A tyrosine on one strand of the target, a BLUF domain-containing protein from Cytophagales, offers a binder both an aromatic ring to lean on and a hydroxyl for hydrogen bonding. Beside this strand lie helices bearing leucines and an arginine, and loops rich in polar residues. The binder is a 78-residue minibinder that meets this surface with two helices. Every structure and binding outcome described here is computed rather than measured.

Target sequence: MEHCIVYLSYLRPQVNESELVRLLTQSRQNNQQAGITGVMLSVRGSILQVLEGPKQTVEALYHRIQSDNRHFKISTVVDRPIQQRLFADMAMGYETISSQQLDQIRSLVDLEQPDGLDRQSQDALLLRTIRLFYQSNRFN

Starting binder sequence: NEEERLKARLEAIQNLYNIARQQLKEARRDYKKAIKDPSVSPEEKEFYASFYRGQKRFYKVLARALKKDRKAYERAKQ

Computed backbone of the complex, before any changes:
């Protein structure tokens, strides 16, 4: 059974860049071994993460994330079964925040599209959430 | 049908708005604590301020989206 969890959080200010890199590298390796795909978007300490994979695996990973004191104020946005993964074709699952990560997301959703336009019948709640998160966080 | 689609869309944005509102309240509280604490460096204080401003933007974007979705759903109910 394929499952999807999307959550919002933010990092504590004491989490420095090298700790963030280590956290994401470890997560990437664990995701590859467990067959989990998805993306993480981190802007100015705010985090949106999508986890896709087998239900038990995704839930176990999410419980570990919720226990990690480096993540702060975790809120579950989506927690449901899915028939097909949105990010199945993205190699390695996800990477640290960079222009490269944004290019990967742009292959699936127009991040600059104003909210409220139904251009492709792809107003899936997940893609809209990613777009709104990006648009609100890309500038100061 | 269109009414059911718009209702589901409204419920999802309402949930996201509620999350963002709570996160904004907490970001403001964290910022206010940080500016009063002499052990918090100026760089850390600015991080808290920047984060609080970001959460305000997220909240405002979602409030606007929620208002639009509510109007669309109410029109479809007629």
């Amino acid at each position: 059974m394929e499952h999807c969890i999307v959550y919002l959080s933010y990092l504590r200010p004491q989490v420095n860049e090298s700790e963030l890199v280590r956290l994401l590298t470890q997560s990437r390796q664990n995701n590859q071994q467990a067959g989990i795909t998805g993306v993480m978007l981190s802007v100015r300490g705010s985090i949106l993460q999508v986890l896709e994979g087998p239900k038990q695996t995704v839930e176990a990973l999410y419980h570990r994330i919720q226990s990690d004191n480096r993540h702060f104020k975790i809120s579950t946005v989506v927690d449901r079964p899915i028939q097909q993964r949105l990010f199945a074709d993205m190699a390695m699952g996800y990477e640290t925040i960079s222009s490269q990560q944004l290019d990967q997301i742009r292959s699936l959703v127009d991040l600059e599209q104003p909210d409220g336009l139904d251009r492709q019948s792809q107003d899936a709640l997940l893609l809209r959430t990613i777009r709104l998160f990006y648009q609100s966080n890309r500038f100061n | 049908n269109e009414e059911e689609r718009l209702k589901a869309r409204l419920e999802a944005i309402q949930n996201l708005y509620n999350i963002a509102r709570q996160q904004l309240k907490e970001a403001r509280r964290d910022y206010k604590k940080a500016i009063k604490d002499p052990s918090v460096s100026p760089e850390e204080k600015e991080f808290y301020a920047s984060f609080y401003r970001g959460q305000k933007r997220f909240y405002k974007v979602l409030a606007r989206a929620l208002k639009k979705d509510r109007k669309a759903y109410e029109r479809a109910k007629q």

Each round makes one or more replacements in the incumbent, the best design so far, and is judged against it.

## Round 1: R9Q and F58S

If R9Q and F58S are made in the starting binder, predicted binding stays about level. Binder Arg9 lies against the like-charged target Arg128, whereas Gln9 rests on target Leu125. Binder Phe58 packs against target Leu8, Phe133 and Ser136, while the small Ser58 only grazes the surface. Relief of repulsion may offset lost packing. The starting design remains the incumbent.

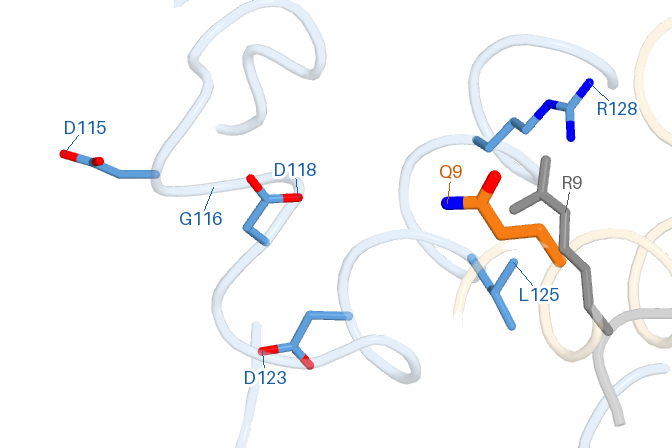
R9Q near target Leu125 and Arg128, with the old side chain in gray, the new in orange and target residues in blue. These views use one predicted model apiece and draw its polar contacts as dashes; only those that persist from model to model count as bonds in the text.

## Round 2: E26Q and R57K

The pair E26Q and R57K is a predicted regression. In the incumbent, Glu26 forms a salt bridge with target Lys73, and Arg57 hydrogen bonds to the backbone of target Ser136. Glutamine lacks the charge and lysine has fewer hydrogen-bond donors, so either could matter, but the variant cannot be placed reliably on the target.

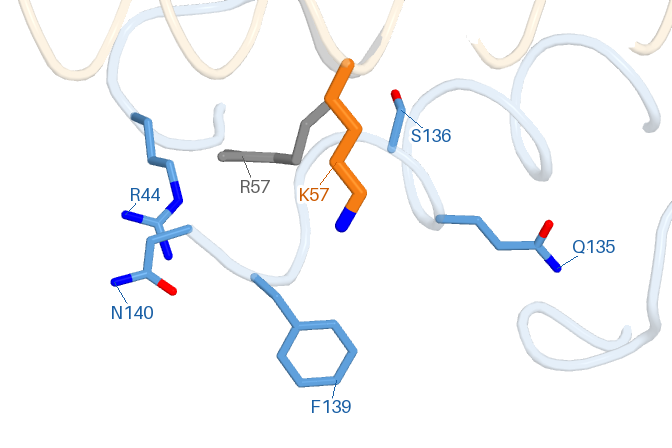
R57K near target Ser136 and Asn140, with the variant laid onto the earlier design's pose.

## Round 3: R5F and E43R

Engineered into the incumbent, R5F and E43R tighten predicted binding. Binder Arg5 only brushes target Asp118, but Phe5 packs against target Arg119, Gln120, Ser121 and Leu125. Binder position 43 goes from no stable contact to a faint one with target Pro13. The ring seems the likelier contributor, although the two are not tested apart. Both are carried forward.

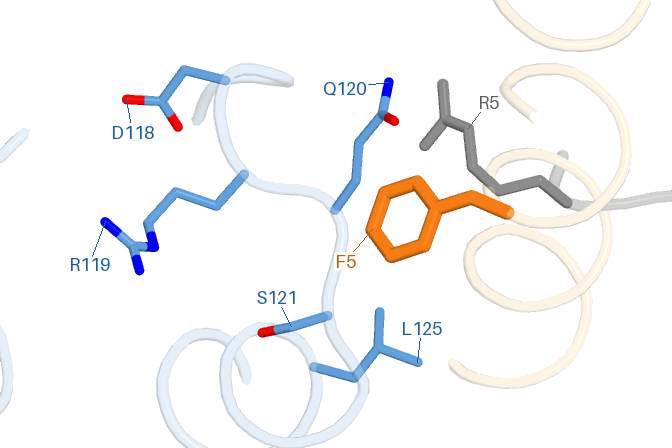
R5F beside target Arg119, Gln120, Ser121 and Leu125.

## Round 4: R9Q

If R9Q is made alone, predicted binding goes down. In the new incumbent, Arg9 still lies near target Arg128, but it also forms a salt bridge with target Asp115, hydrogen bonds to the Gly116 backbone and packs against Leu117 and Leu125. Gln9 keeps only the Leu117 contact, and binder Phe5 loses target Gln120 and Leu125. In this setting the arginine apparently repays its repulsion.

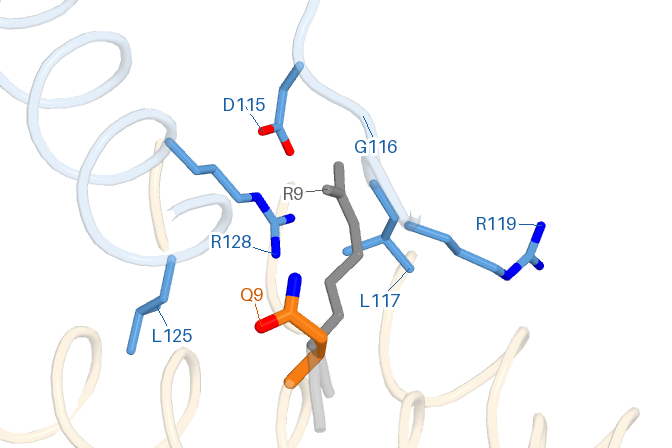
R9Q among target Asp115, Gly116, Leu117 and Arg128.

## Round 5: A8R, F47Y and R57F

Together, A8R, F47Y and R57F give a large predicted regression. Of the three original binder residues, Phe47 is the most engaged, packing against target Tyr10, Arg12, Pro13 and Phe72; Ala8 and Arg57 make only glancing contacts. No dependable model of the complex emerges, so the loss cannot be traced to one replacement.

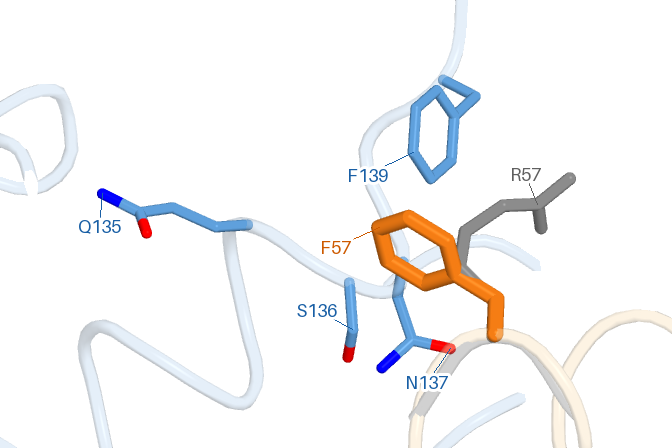
R57F near target Ser136 and Phe139, with the variant laid onto the earlier design's pose.

## Round 6: Q55D

Introduced into the incumbent, Q55D greatly loosens predicted binding. Binder Gln55 has no persistent contact here, while Asp55 packs against target Tyr10 and hydrogen bonds to it. However, the salt bridge between binder Glu26 and target Lys73 disappears. Partly burying a carboxylate may cost more than one hydrogen bond returns, though the contacts do not fully explain so large a loss.

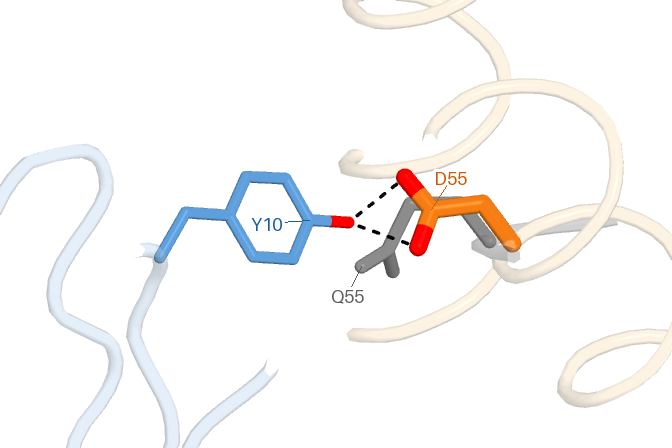
Q55D beside target Tyr10.

## Round 7: R57I and F58Y

If R57I and F58Y are made, predicted binding falls. Binder position 57 touches the target only lightly as either residue. Tyr58 keeps target Ser136 but gives up the packing of Phe58 against target Leu8 and Phe133, and binder Leu62 leaves target Leu132. A hydroxyl may suit this nonpolar patch poorly, although the isoleucine could share the blame.

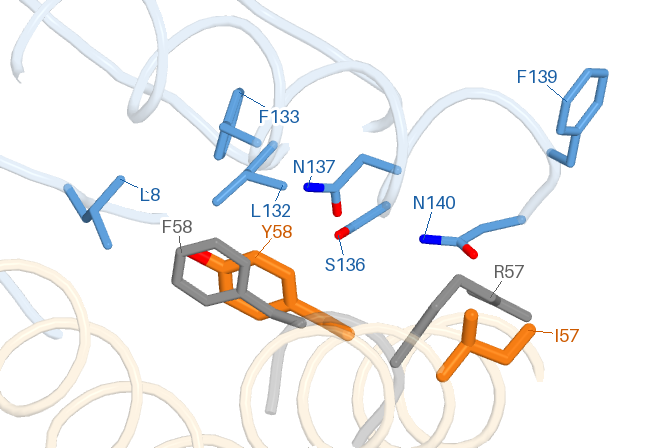
F58Y and R57I near target Leu8, Phe133 and Ser136.

## Round 8: A12Y

A12Y brings essentially no predicted change from the incumbent. Binder Ala12 has no lasting contact, whereas Tyr12 reaches target Val78 and Leu125 and hydrogen bonds to Thr129. The loss of packing between binder Leu62 and target Leu132 may cancel this gain. The replacement is not retained.

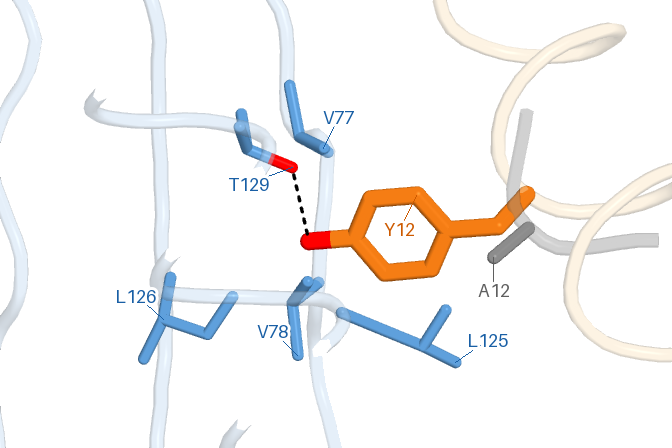
A12Y near target Val78, Leu125 and Thr129.

## Round 9: R9E and D69Q

Built into the incumbent, R9E and D69Q weaken predicted binding. Binder Glu9 gains a salt bridge with target Arg128 but surrenders the other contacts of Arg9, including the bridge to target Asp115. Binder Gln69 loses the bridge that Asp69 makes to Arg128, so that pairing merely changes hands. Binder Phe5 again slips off target Gln120 and Leu125.

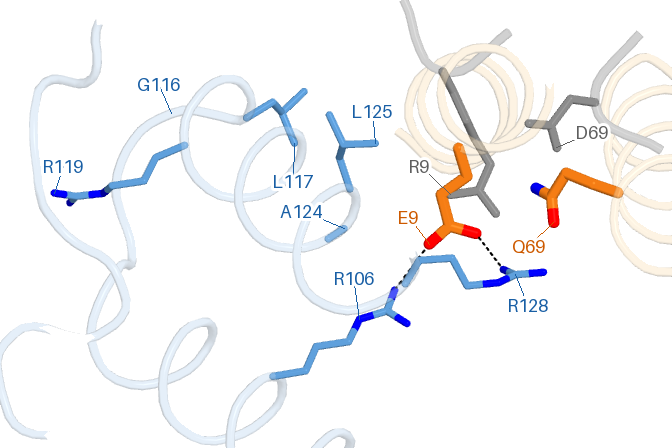
R9E and D69Q around target Arg128.

## Round 10: R9Q, A12Y and G54K

If R9Q, A12Y and G54K are combined, predicted binding rises sharply. Binder Gln9 trades the arginine's network for packing on target Leu125. Binder Tyr12 covers target Val77, Val78, Leu125 and Thr129, hydrogen bonding to the last. Where binder Gly54 offers no side chain, Lys54 lies along target Tyr10 and hydrogen bonds to Ser46 and the Arg44 backbone. Binder Lys68 also takes up the salt bridge to target Asp115.

On the same incumbent, R9Q alone scores as a loss and A12Y alone as neutral, which points to Lys54 or to cooperation among the three. G54K is never tested alone. All three are carried forward.

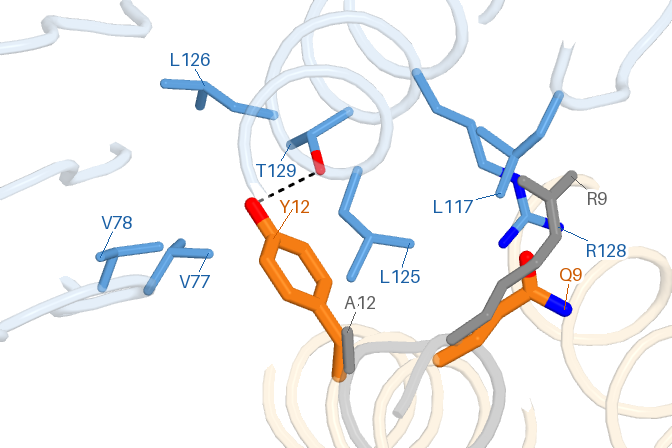
R9Q and A12Y near target Val77, Val78, Leu125 and Thr129.

## Round 11: Q9Y and F47Y

The pair Q9Y and F47Y marks a predicted step back. Binder Tyr9 adds packing on target Leu117 and Gln120 and a hydrogen bond to the Arg119 backbone, but binder Phe5 loses target Leu117 and Leu125, suggesting that the rings compete. Binder Tyr47 gains a hydrogen bond to the target Leu11 backbone while losing the contact of Phe47 with target Phe72.

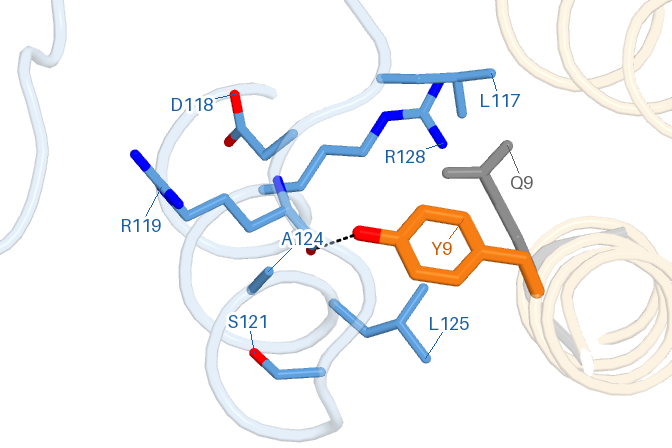
Q9Y near target Leu117, Arg119 and Leu125.

## Round 12: V61Y

Placed in the incumbent, V61Y loosens predicted binding. Binder Val61 packs against target Leu132, and Tyr61 extends this to Gln135 and Ser136. Yet the distant binder Phe5 shifts from target Leu117 and Leu125 toward Asp118 and Arg119. The larger side chain may alter how the whole binder sits.

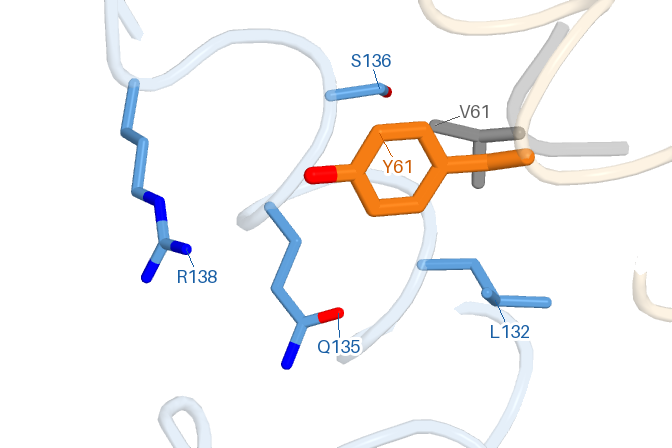
V61Y beside target Leu132, Gln135 and Ser136.

## Round 13: A27G

If A27G is made, predicted binding goes up. Neither alanine nor glycine at this binder position holds a contact with the target, and the only gain is packing between binder Phe47 and target Arg12. Glycine usually destabilizes a helix, and the contacts leave the benefit largely unexplained. The variant becomes the incumbent.

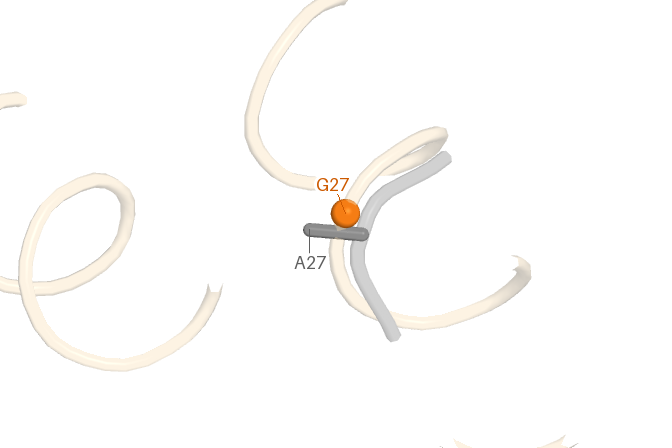
A27G, with no target residue close enough to be drawn.

## Round 14: F5R and V61F

F5R with V61F is a predicted regression. Binder Phe5 packs against target Leu117, Gln120, Ser121 and Leu125, none of which Arg5 holds. Binder Phe61 leaves target Leu132 for Gln135 and Ser136, and hydrogen bonds to target Asn140 and Ser46 are lost. Both replacements are plausible causes, in line with rounds 3 and 12.

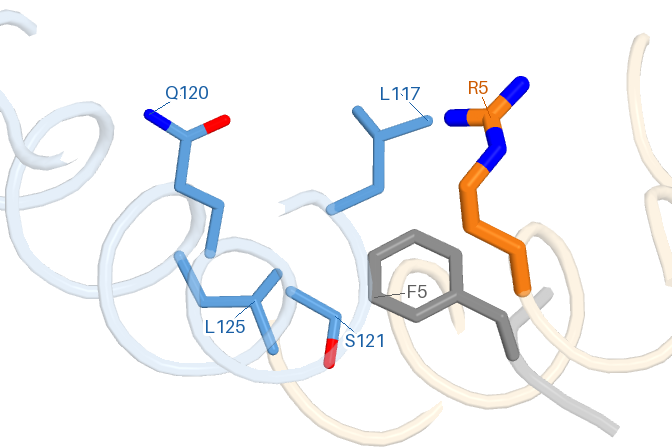
F5R near target Leu117, Gln120, Ser121 and Leu125.

## Round 15: Y48L, S50E and F51V

Engineered into the incumbent, Y48L, S50E and F51V roughly preserve predicted binding. Binder Leu48 reaches target Phe72, which Tyr48 does not, and Val51 keeps target Tyr10 while exchanging Lys73 for Phe72. Binder Glu50 loses the hydrogen bond of Ser50 to target Asn140. Other hydrogen bonds also go, perhaps balanced by the new packing and a salt bridge from binder Glu44 to target Arg12. The incumbent stands.

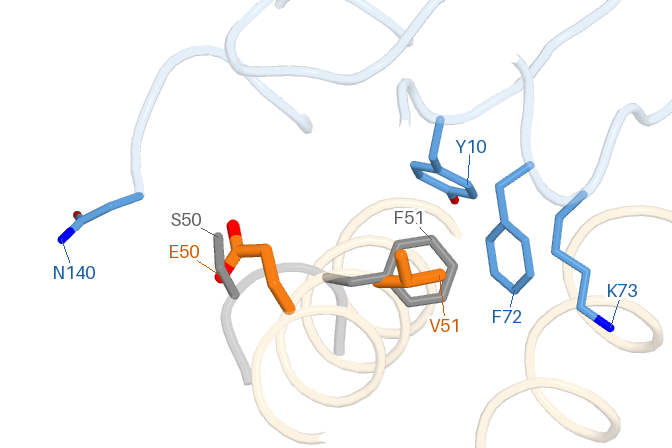
F51V and S50E near target Tyr10, Phe72, Lys73 and Asn140.

## Round 16: L62A and D69G

If L62A and D69G are made, predicted binding drops steeply. Binder Ala62 loses the light touch of Leu62 on target Leu132, and binder Gly69 removes the salt bridge from Asp69 to target Arg128. Losing that bridge is a likely cost, but a smaller side chain at 62 and a glycine at 69 could also unsettle the binder's second helix.

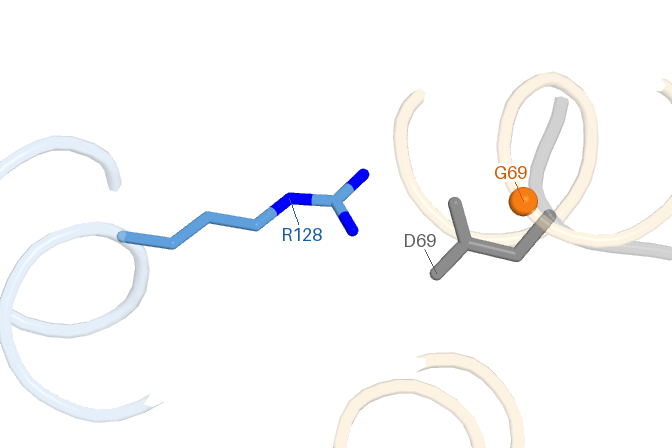
D69G beside target Arg128.

## Round 17: A65R

A65R is predicted to fall short of the incumbent. Binder Ala65 sits just within reach of target Asp115, Arg128 and Leu132. Arg65 presses against Arg128, bringing two positive charges together without gaining a salt bridge, which probably accounts for the loss. The hydrogen bonds from binder Ser50 and Arg53 to target Asn140 also vanish.

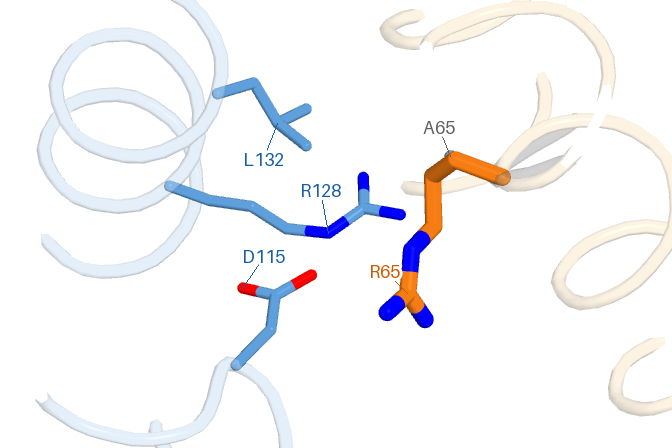
A65R near target Asp115, Arg128 and Leu132.

## Round 18: Y12F and K77R

Introduced together, Y12F and K77R leave predicted binding about the same. Binder Phe12 keeps the tyrosine's packing against target Val78 and Leu125 but cannot hydrogen bond to Thr129, so the hydroxyl appears dispensable. Binder position 77 stays out of contact as either residue. The incumbent is kept.

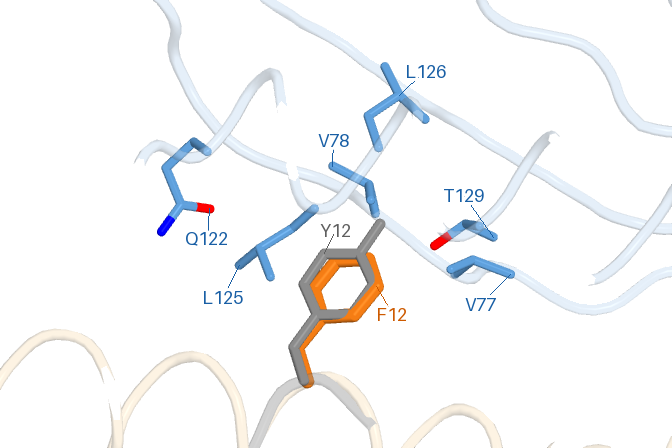
Y12F near target Val78, Leu125 and Thr129.

## Round 19: F5L and Q23E

If F5L and Q23E are made, predicted binding declines greatly. Binder Leu5 only skims target Arg119, abandoning the surface that Phe5 covers. Binder Glu23 keeps the hydrogen bond of Gln23 to target Ser75 but loses both packing and hydrogen bonding with target Tyr10. Two separate parts of the interface suffer, and their shares cannot be told apart.

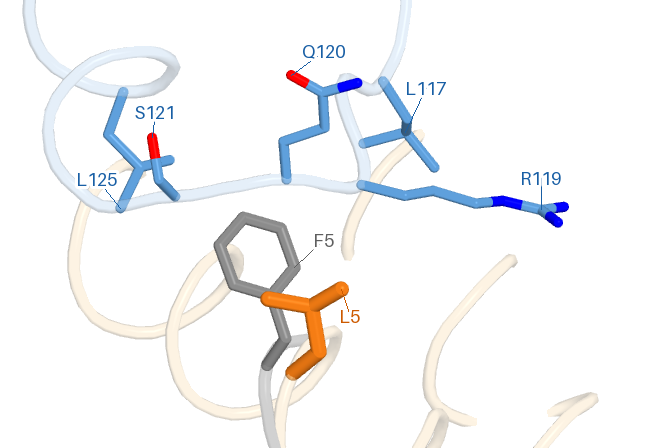
F5L near target Leu117, Arg119 and Leu125.

## What the target asks of a binder

The best design is that of round 13, carrying R5F, R9Q, A12Y, A27G, E43R and G54K. It has a confidently modelled interface and is predicted to bind far better than the starting design.

Final binder sequence: NEEEFLKAQLEYIQNLYNIARQQLKEGRRDYKKAIKDPSVSPREKEFYASFYRKQKRFYKVLARALKKDRKAYERAKQ

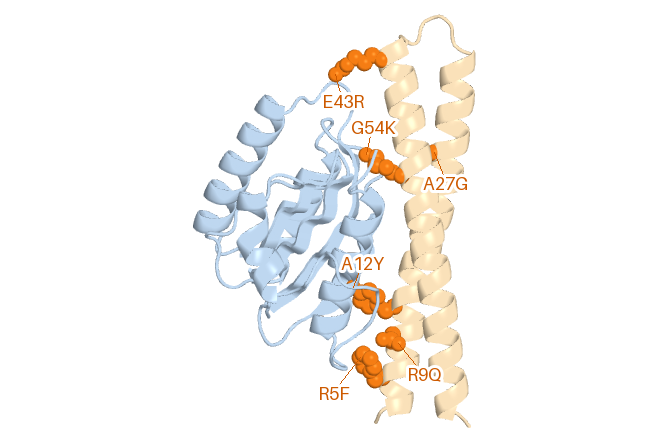
The final complex, with the target in pale blue, the binder in pale orange and side chains that differ from the start as orange spheres.

On the binder's first helix, the predictions favor phenylalanine at 5, against target Leu117, Gln120, Ser121 and Leu125, and accept either tyrosine or phenylalanine at 12, over target Val78. Binder Leu16 and Ile19 cover target Val77. The preference at binder position 9 depends on context, with glutamine appearing in the best design alongside Tyr12 and Lys54.

Around target Tyr10, the favored design places the neutral amides Gln23 and Gln55 and a hydrophobic residue at 51, with Lys54 reaching to target Arg44 and Ser46. Its Phe47 lies against target Pro13 and Phe72, Phe58 against Leu8, and the compact Val61 against Leu132. Acidic binder residues meet the target's positive charges, Glu26 and Asp30 at Lys73 and Asp69 at Arg128, while binder Lys68 pairs with target Asp115.

The predictions disfavor aspartate at binder position 55, arginine at 65 and an aromatic ring at 61. Variants that remove Phe5, Glu26 or Asp69, or put tyrosine at 47, also fare worse, though always with other replacements present. An added contact is best judged across the whole interface, since local gains here often come with losses elsewhere.